# An antibody Fv against a Kurthia SLAP domain-containing protein

The Fv covers a largely helical stretch near the N-terminus of the target sequence, along with neighbouring strands and a loop. This surface, on a SLAP domain-containing protein from Kurthia, mixes hydrophobic and charged side chains.

Target: MQLQYEKSWDKALASVDRTRIEQLFLHAKKSENFTAIREAVNHQETLLISVLIHNHSEKTLVFDQTSLDYELDGQHIATALFTLPQLKIPPHTSMPWTFLFPKGSYVRCDSYAGGTLSWTNVHQIK

Starting Fv: VH: QVQLKESGPGLVAPSQSLSITCTVSGFSLRIANINWVRQPPGKGLEWLGMITLFEFEYYNSALKSRLSISKDNSKSQVFLKMNSLHTDDTARYYCARFLNYALMYWGQGTTLTVSS VL: DIQMTQSPASLSASVGETVTITCRASGNINNYLAWYQQKQGKSPQLLVYYATNLADGVPSRFSGSGSGTQYSLKINSLQPEDFGSYYCQHSYTTPYTFGGGTKLEIK

Structure prediction before any mutation:
């Protein structure tokens, strides 16, 4: 496994966040598809789920009409479809990303920490 | 083509709150790291804080209890709020875009005077 | 918090001279060090990033050096437009502290 950044992220990433992501990458379990970085709700009431995405496969991972679920303490919080042409994750590569769940698309909670992002349908081809 | 422009109230009384808006163009704010810096008259630069592309907020330790940074990606705006103003907060306030480990693009700055 | 000690606080020099401005960090900043120039009444402008890299459009008479806790900005063959204030800043850990500045004046 190797750690990479999408081109725009690599230019913009603060040193403190880069160090945090590197430590998360080093301690990530081989069974994880996603490692949590941060959860937040912004001033527009958008839920931001920032994760390190792990592509364990021999194929490039892409997001094209890809469904993701966010669950917290066994409860469904949100589901959304993502088409992200700028995000192509090479084989055996981890990359950070932030998934956005718009206002009204998620169950309101006091905190979103400790939840799990997961695939609804996994597409390993492209 | 990258531009940042600060706008604020200019003059504010002590104990009131400050709100300064940084309006950006020529890049996507959604994946940008925006910093706030101030400079009192005749003095040096002081880092205030930043909002990162993860929307993490980091603040100057001495000012943390009075500062808030937020953004609206759809309006291409970043906001600095400071509560409980003192006359020592009189300064020129800048927003700047962090790239390549440094503050690469700066706004022109806006002057805040805190006076009764 | 990492403190930046910049010296000298002021410097007088003639056009054509070579000057060096230094910054010392209170802890290792791993080359996360930038230099800025500020002309009177203007916004700061980036000169050097990551200790040694010149920003686009910066003349080659400027150079950054150093590592660990000790860093320098060198200006060869000073030109009239080089007079102004200079600041270092680290970006290793928050807060991203600036040095106290150096005012470079014509002799």
């Amino acid at each position: 496994m190797q750690l990479q950044y999408e081109k725009s992220w690599d230019k913009a990433l603060a040193s403190v966040d880069r160090t945090r992501i590197e430590q998360l990458f080093l301690h990530a379990k081989k069974s994880e598809n996603f490692t949590a970085i941060r959860e937040a709700v912004n001033h527009q009431e958008t839920l931001l789920i920032s994760v390190l995405i792990h592509n364990h496969s021999e194929k490039t991972l892409v997001f094209d009409q890809t469904s993701l679920d966010y669950e917290l303490d066994g409860q469904h919080i949100a589901t959304a479809l993502f088409t992200l042409p700028q995000l192509k994750i090479p084989p055996h590569t981890s990359m950070p990303w932030t998934f956005l769940f718009p206002k009204g698309s998620y169950v309101r909670c006091d905190s979103y920490a400790g939840g799990t992002l997961s695939w609804t349908n996994v597409h390993q081809i492209k | 083509q990258v531009q940042l422009k600060e706008s604020g109230p200019g003059l504010v009384a002590p104990s009131q709150s400050l709100s300064i808006t940084c309006t950006v163009s020529g890049f996507s704010l959604r994946i940008a790291n925006i910093n706030w810096v101030r400079q009192p008259p005749g003095k040096g630069l002081e880092w205030l804080g930043m909002i990162t592309l993860f929307e993490f907020e980091y603040y100057n330790s001495a000012l943390k209890s009075r500062l808030s940074i937020s953004k609206d990606n759809s309006k291409s705006q970043v906001f600095l709020k400071m509560n409980s103003l003192h006359t020592d907060d009189t300064a020129r306030y800048y927003c700047a875009r962090f790239l390549n480990y440094a503050l690469m693009y700066w706004g022109q700055g806006t002057t805040l005077t805190v006076s009764s | 918090d990492i403190q930046m000690t910049q010296s000298p606080a002021s410097l007088s020099a003639s056009v054509g001279e070579t000057v060096t401005i230094t910054c010392r960090a209170s802890g290792n900043i791993n080359n996360y060090l930038a230099w800025y120039q500020q002309k009177q009444g203007k916004s700061p402008q980036l000169l050097v990033y990551y200790a040694t890299n010149l920003a686009d459009g910066v003349p080659s008479r400027f150079s950054g050096s150093g590592s660990g806790t000790q860093y320098s900005l060198k200006i060869n063959s000073l030109q009239p437009e080089d007079f102004g204030s200079y600041y270092c800043q680290h970006s290793y850990t928050t807060p991203y502290t600036f040095g106290g500045g150096t005012k470079l004046e014509i002799k």

The structures, and the direction of every change in binding, are computed predictions that no measurement has confirmed. Binder residues carry HC or LC for the heavy or light chain, and unprefixed residues are the target's. Numbering is sequential along each chain.

At the start, HC Leu53 and HC Phe54 of CDR-H2 lie against Trp9 and Leu13, while HC Thr52 and HC Tyr58 hydrogen-bond to Asp17. CDR-H3 meets Lys11 and Ala12, and the light chain reaches Ser15. Each mutant is made from, and compared with, the best design so far, the parent.

## HC p.Glu55Arg

By the model, HC p.Glu55Arg in CDR-H2 makes the Fv far less likely to bind. The glutamate rests against Leu48, whereas arginine only grazes Leu48 and Asn42, and framework HC Ser70 loses His43. The longer, positive side chain may be unwelcome near Arg38. Glutamate stays.

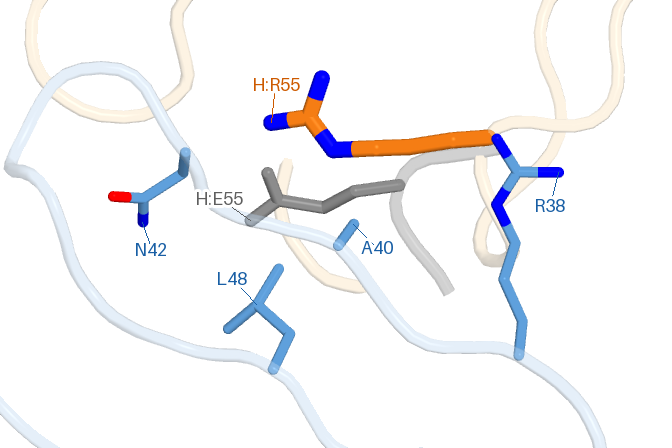
HC p.Glu55Arg, with the old side chain gray, the new one orange, and target Arg38, Ala40, Asn42 and Leu48 blue. These views use one predicted model apiece and draw its polar contacts as dashes; the text counts only contacts that most of the models share.

## HC p.Leu53Trp/HC p.Asn100Trp

With tryptophans in CDR-H2 and CDR-H3, this mutant is modelled as much less likely to bind and is dropped. In the parent, HC Leu53 covers Trp9 and Leu13, and HC Asn100 bonds to Lys11, backbone to backbone. The mutant cannot be placed reliably, so crowding by either indole is only a guess.

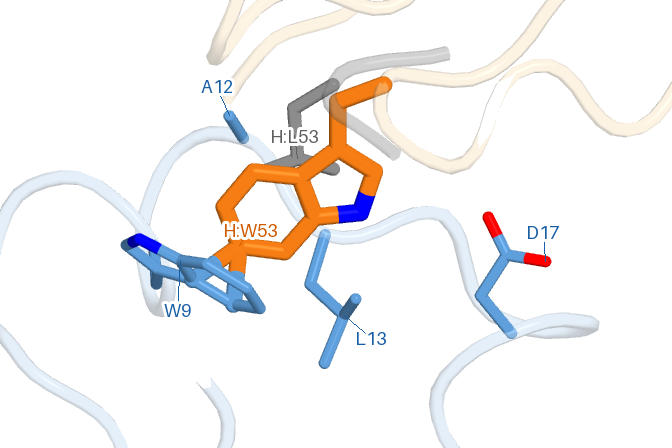
HC p.Leu53Trp beside Trp9, Ala12, Leu13 and Asp17.

## HC p.Phe54Leu/LC p.Tyr92Asn

This pair is more likely to bind, by the model, and becomes the parent. HC Leu54 keeps Trp9, Asp17 and Ile37 but gives up the ring's contacts with Leu13, Ile21 and Ser50. In CDR-L3, where tyrosine only brushes Ser15 and Val16, LC Asn92 makes a backbone hydrogen bond to Ser15. HC Tyr101 gains a hydrogen bond to Arg18, while HC Ser70 leaves His43. The new bonds may outweigh the lost packing, though neither mutation can be credited alone.

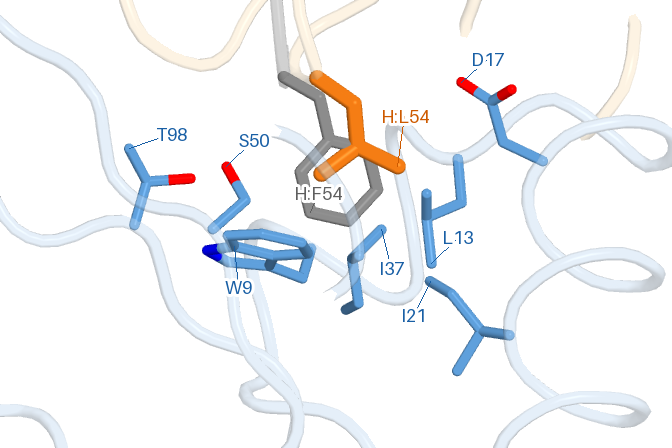
HC p.Phe54Leu among Trp9, Leu13, Asp17, Ile21, Ile37 and Ser50.

## HC p.Tyr101Val

The CDR-H3 mutant HC p.Tyr101Val is predicted to be about as likely to bind as the parent, which is retained. Valine loses the hydrogen bond to Arg18 and finds no lasting contact, suggesting that this bond contributes little.

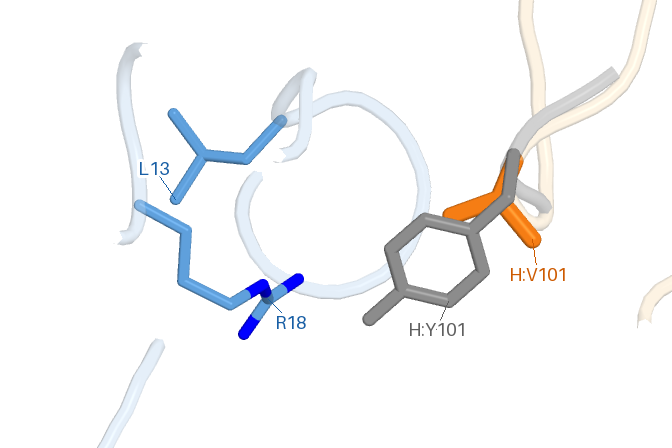
HC p.Tyr101Val near Leu13 and Arg18.

## HC p.Thr52Leu/HC p.Asn100Gln

The model finds this combination far less likely to bind, so the parent stands. No dependable pose emerges. Leucine lacks the hydroxyl that HC Thr52 offers Asp17, a plausible cost, but glutamine might also disturb the backbone bond from HC Asn100 to Lys11.

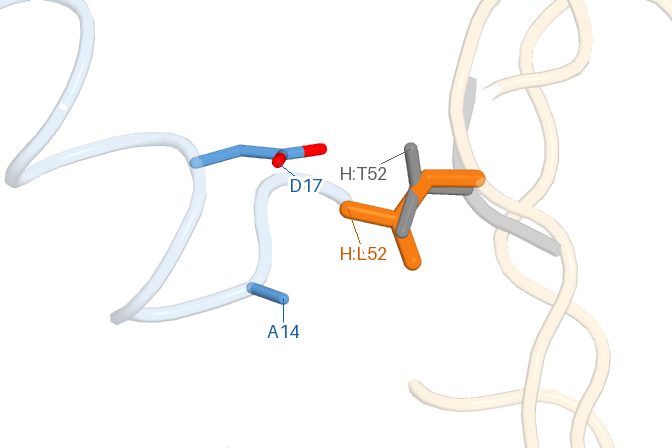
HC p.Thr52Leu laid onto the parent's pose, with Ala14 and Asp17.

## HC p.Tyr58Asn/LC p.Tyr32Ser

Replacing these CDR-H2 and CDR-L1 tyrosines leaves the Fv less likely to bind, by the model. HC Tyr58 lies against Val16 and bonds to Asp17, and LC Tyr32 covers Ser15. Neither replacement holds a contact, presumably for lack of reach, and LC Asn92 loses its bond to Ser15. Both tyrosines stay.

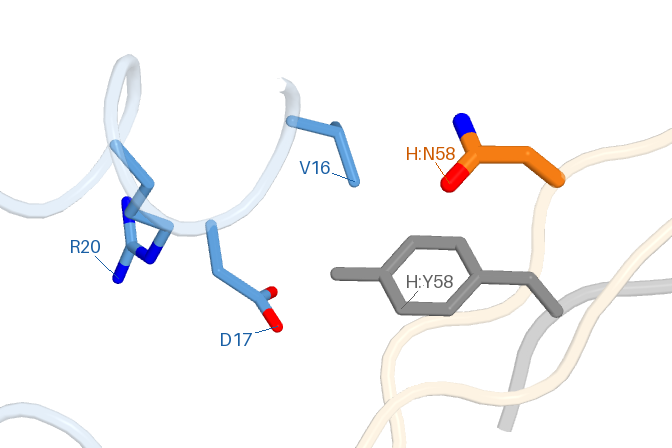
HC p.Tyr58Asn with Val16, Asp17 and Arg20.

## HC p.Thr52Val/HC p.Leu99Gly

This double mutant is computed to be far less likely to bind and is set aside. Its placement is uncertain, leaving only chemistry to go on. Valine matches threonine's shape but cannot hydrogen-bond to Asp17 through its side chain. Glycine removes the leucine that meets Lys11 and Ala12, and may loosen CDR-H3.

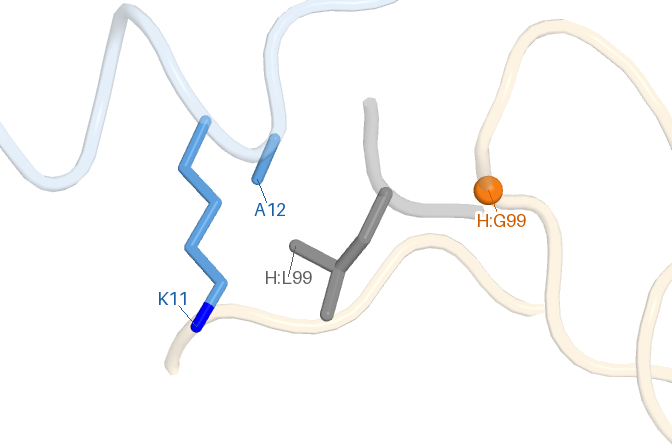
HC p.Leu99Gly beside Lys11 and Ala12.

## LC p.Thr94Arg

With LC p.Thr94Arg in CDR-L3, the Fv is much less likely to bind, by the model. The threonine has no persistent contact and the mutant no trustworthy pose, so contacts do not explain this. A long cation may fit poorly near Arg20. Threonine remains.

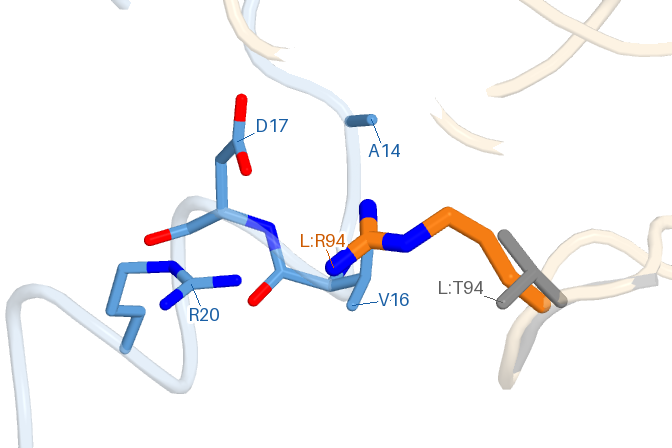
LC p.Thr94Arg laid onto the parent's pose, with Ala14, Val16, Asp17 and Arg20.

## HC p.Glu55Asp

HC p.Glu55Asp is predicted to be less likely to bind and is not kept. Aspartate makes a backbone hydrogen bond to Arg38 but loses glutamate's packing against Leu48. Charge alone seems insufficient, and the extra methylene probably supplies useful reach.

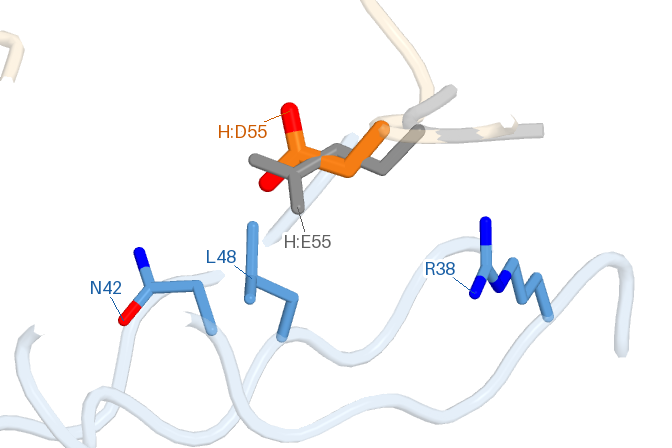
HC p.Glu55Asp with Arg38, Asn42 and Leu48.

## HC p.Ile31Arg/LC p.Asn92Gln

Together these mutations make the Fv far less likely to bind, by the model, and neither is carried forward. In CDR-H1, isoleucine only skims Ser8 and Ala12, while arginine forms a salt bridge with Glu6, hydrogen-bonds to Ser8 and lies against Trp97. However, LC Gln92 loses the Ser15 bond, HC Leu54 leaves Ile37 and HC Tyr101 releases Arg18. Arginine's new partners may come at the expense of the wider fit.

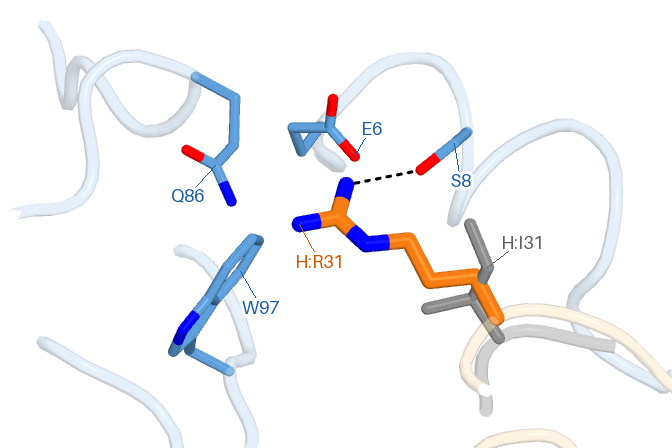
HC p.Ile31Arg among Glu6, Ser8, Gln86 and Trp97.

## HC p.Leu53Phe/LC p.Asn31Lys

The model makes this mutant more likely to bind, and both mutations pass into the parent. HC Phe53 meets Trp9, Ala12 and Leu13, just as leucine does, and neither residue at LC position 31 in CDR-L1 steadily touches the target. Elsewhere, HC Asn33 bonds to the Ala12 backbone, HC Glu55 reaches Ala40 and HC Ser74 meets Gln44, while HC Leu54 loses Ile37 and LC Asn92 its Ser15 bond. The ring may fill the hydrophobic patch better, but the lysine could also contribute.

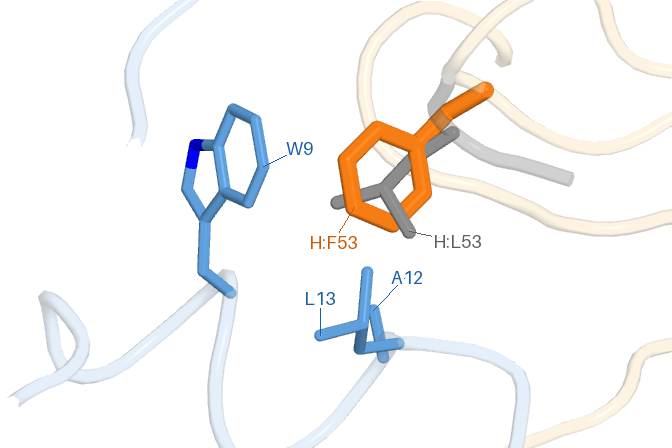
HC p.Leu53Phe beside Trp9, Ala12 and Leu13.

## HC p.Ile31Leu/HC p.Phe53Asn

This pair is much less likely to bind, by the model, and is discarded. HC Ile31 now sits against Ser8, Trp9 and Ala12, whereas leucine contacts Trp97 instead. HC Asn53 keeps Ala12 and Leu13 but loses Trp9. Although LC Asn92 regains its Ser15 bond, HC Thr52 loses its packing against Asp17, and HC Glu55 loses Arg38 and Ala40. Withdrawing both side chains from Trp9 is a plausible cause.

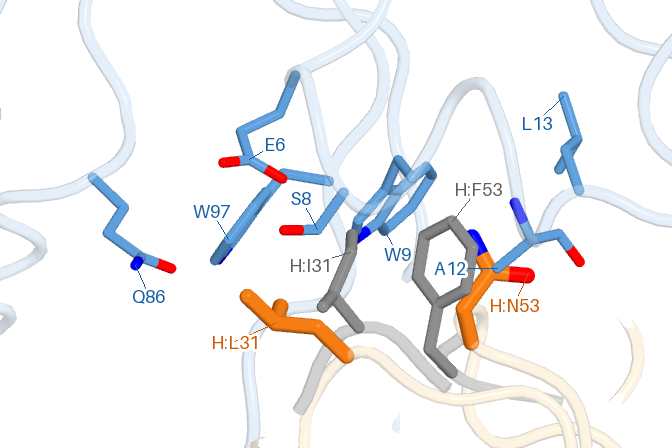
HC p.Ile31Leu/HC p.Phe53Asn, with the parent laid onto the new pose, near Ser8, Trp9, Ala12, Leu13 and Trp97.

## HC p.Phe98Glu

HC p.Phe98Glu in CDR-H3 is modelled as more likely to bind and becomes the parent. Phenylalanine rests on Ala14, which glutamate scarcely reaches. HC Tyr101 now settles against Ala14 and Ser15, and LC Asn92 recovers its Ser15 bond, while HC Met50 loses Ala14 and HC Leu99 loses Ala12. The benefit looks indirect, perhaps a repacking of the loop.

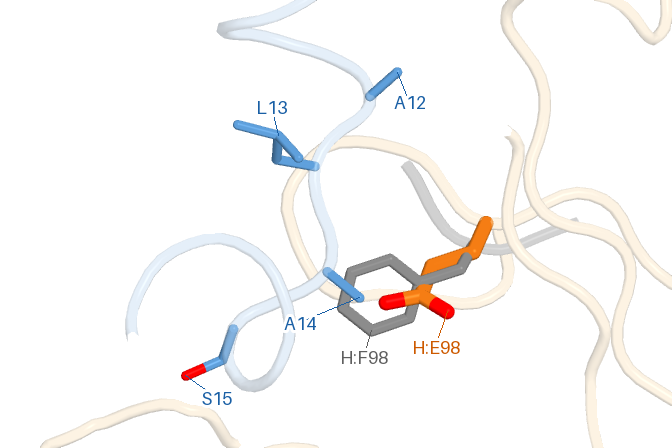
HC p.Phe98Glu with Ala12, Leu13, Ala14 and Ser15.

## HC p.Thr52Ser/LC p.Asn92Gly

By the model, this mutant is far less likely to bind, and the parent stands. Serine keeps the hydrogen bond to Asp17 but not threonine's packing, and glycine loses the Ser15 bond. LC Thr94 gains Val16, but HC Ile31 leaves Ser8 and Trp9, and HC Glu55 leaves Ala40. The missing methyl, a more flexible CDR-L3, or both may be responsible.

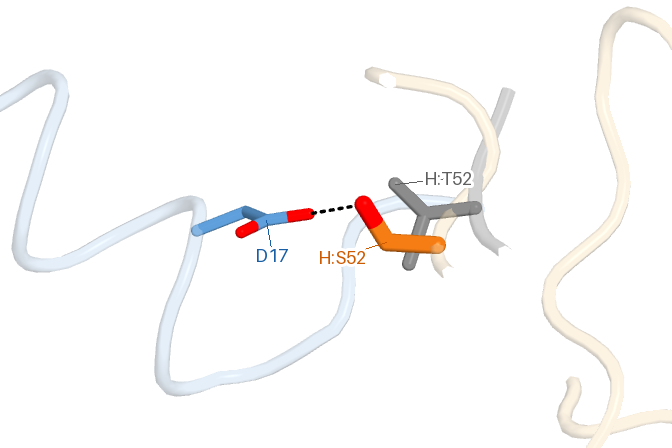
HC p.Thr52Ser beside Asp17.

## HC p.Arg30Tyr

The CDR-H1 mutant HC p.Arg30Tyr is more likely to bind, by the model, and is kept. Arginine only grazes Leu100, while tyrosine lies against Leu48 and Leu100 and hydrogen-bonds to Asn42. HC Leu99 also regains Ala12. A ring tipped with a hydroxyl seems well matched to a hydrophobic patch with a polar rim.

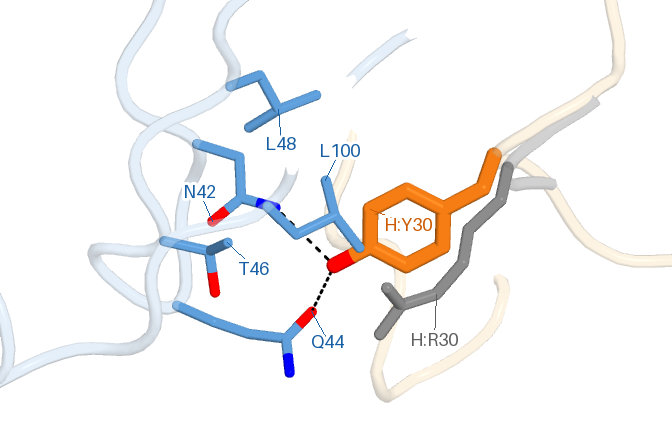
HC p.Arg30Tyr among Asn42, Gln44, Thr46, Leu48 and Leu100.

## The resulting Fv and the target's preferences

The best design carries HC p.Arg30Tyr/p.Leu53Phe/p.Phe54Leu/p.Phe98Glu and LC p.Asn31Lys/p.Tyr92Asn. By the model, it is far more likely to bind than the starting Fv, and its interface is predicted with confidence.

Final Fv: VH: QVQLKESGPGLVAPSQSLSITCTVSGFSLYIANINWVRQPPGKGLEWLGMITFLEFEYYNSALKSRLSISKDNSKSQVFLKMNSLHTDDTARYYCARELNYALMYWGQGTTLTVSS VL: DIQMTQSPASLSASVGETVTITCRASGNINKYLAWYQQKQGKSPQLLVYYATNLADGVPSRFSGSGSGTQYSLKINSLQPEDFGSYYCQHSNTTPYTFGGGTKLEIK

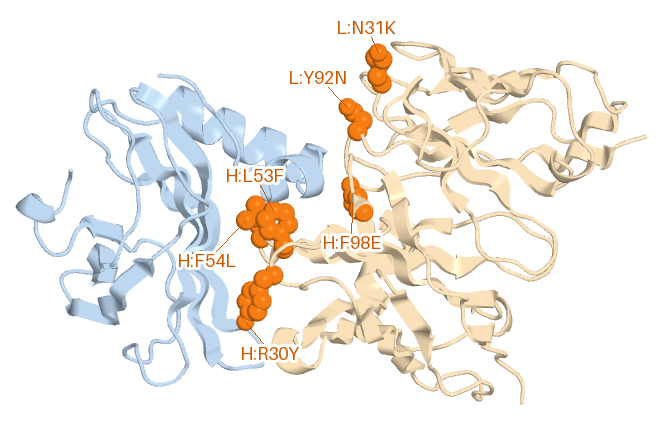
The final complex, with the target pale blue, the binder pale orange and side chains that differ from the start as orange spheres.

The predictions favor hydrophobic cover over Trp9 from HC Ile31, HC Phe53 and HC Leu54, with hydroxyls from HC Thr52 and HC Tyr58 engaging Asp17. HC Leu99 and HC Asn100 hold Lys11, and LC Tyr32 and LC Asn92 meet Ser15. These preferences come from paired mutations, so individual contributions remain uncertain.

Single mutations give firmer predictions: tyrosine over arginine at HC 30, against Leu48 and Leu100; glutamate over aspartate or arginine at HC 55; and glutamate over phenylalanine at HC 98. HC 101 tolerates valine in the parent tested.

The predictions disfavor arginine at LC 94, and every tested pair that replaces HC Ile31, HC Thr52 or HC Asn100 or puts tryptophan or asparagine at HC 53. A new salt bridge or hydrogen bond seems to be no guarantee of a gain when existing contacts are lost alongside it.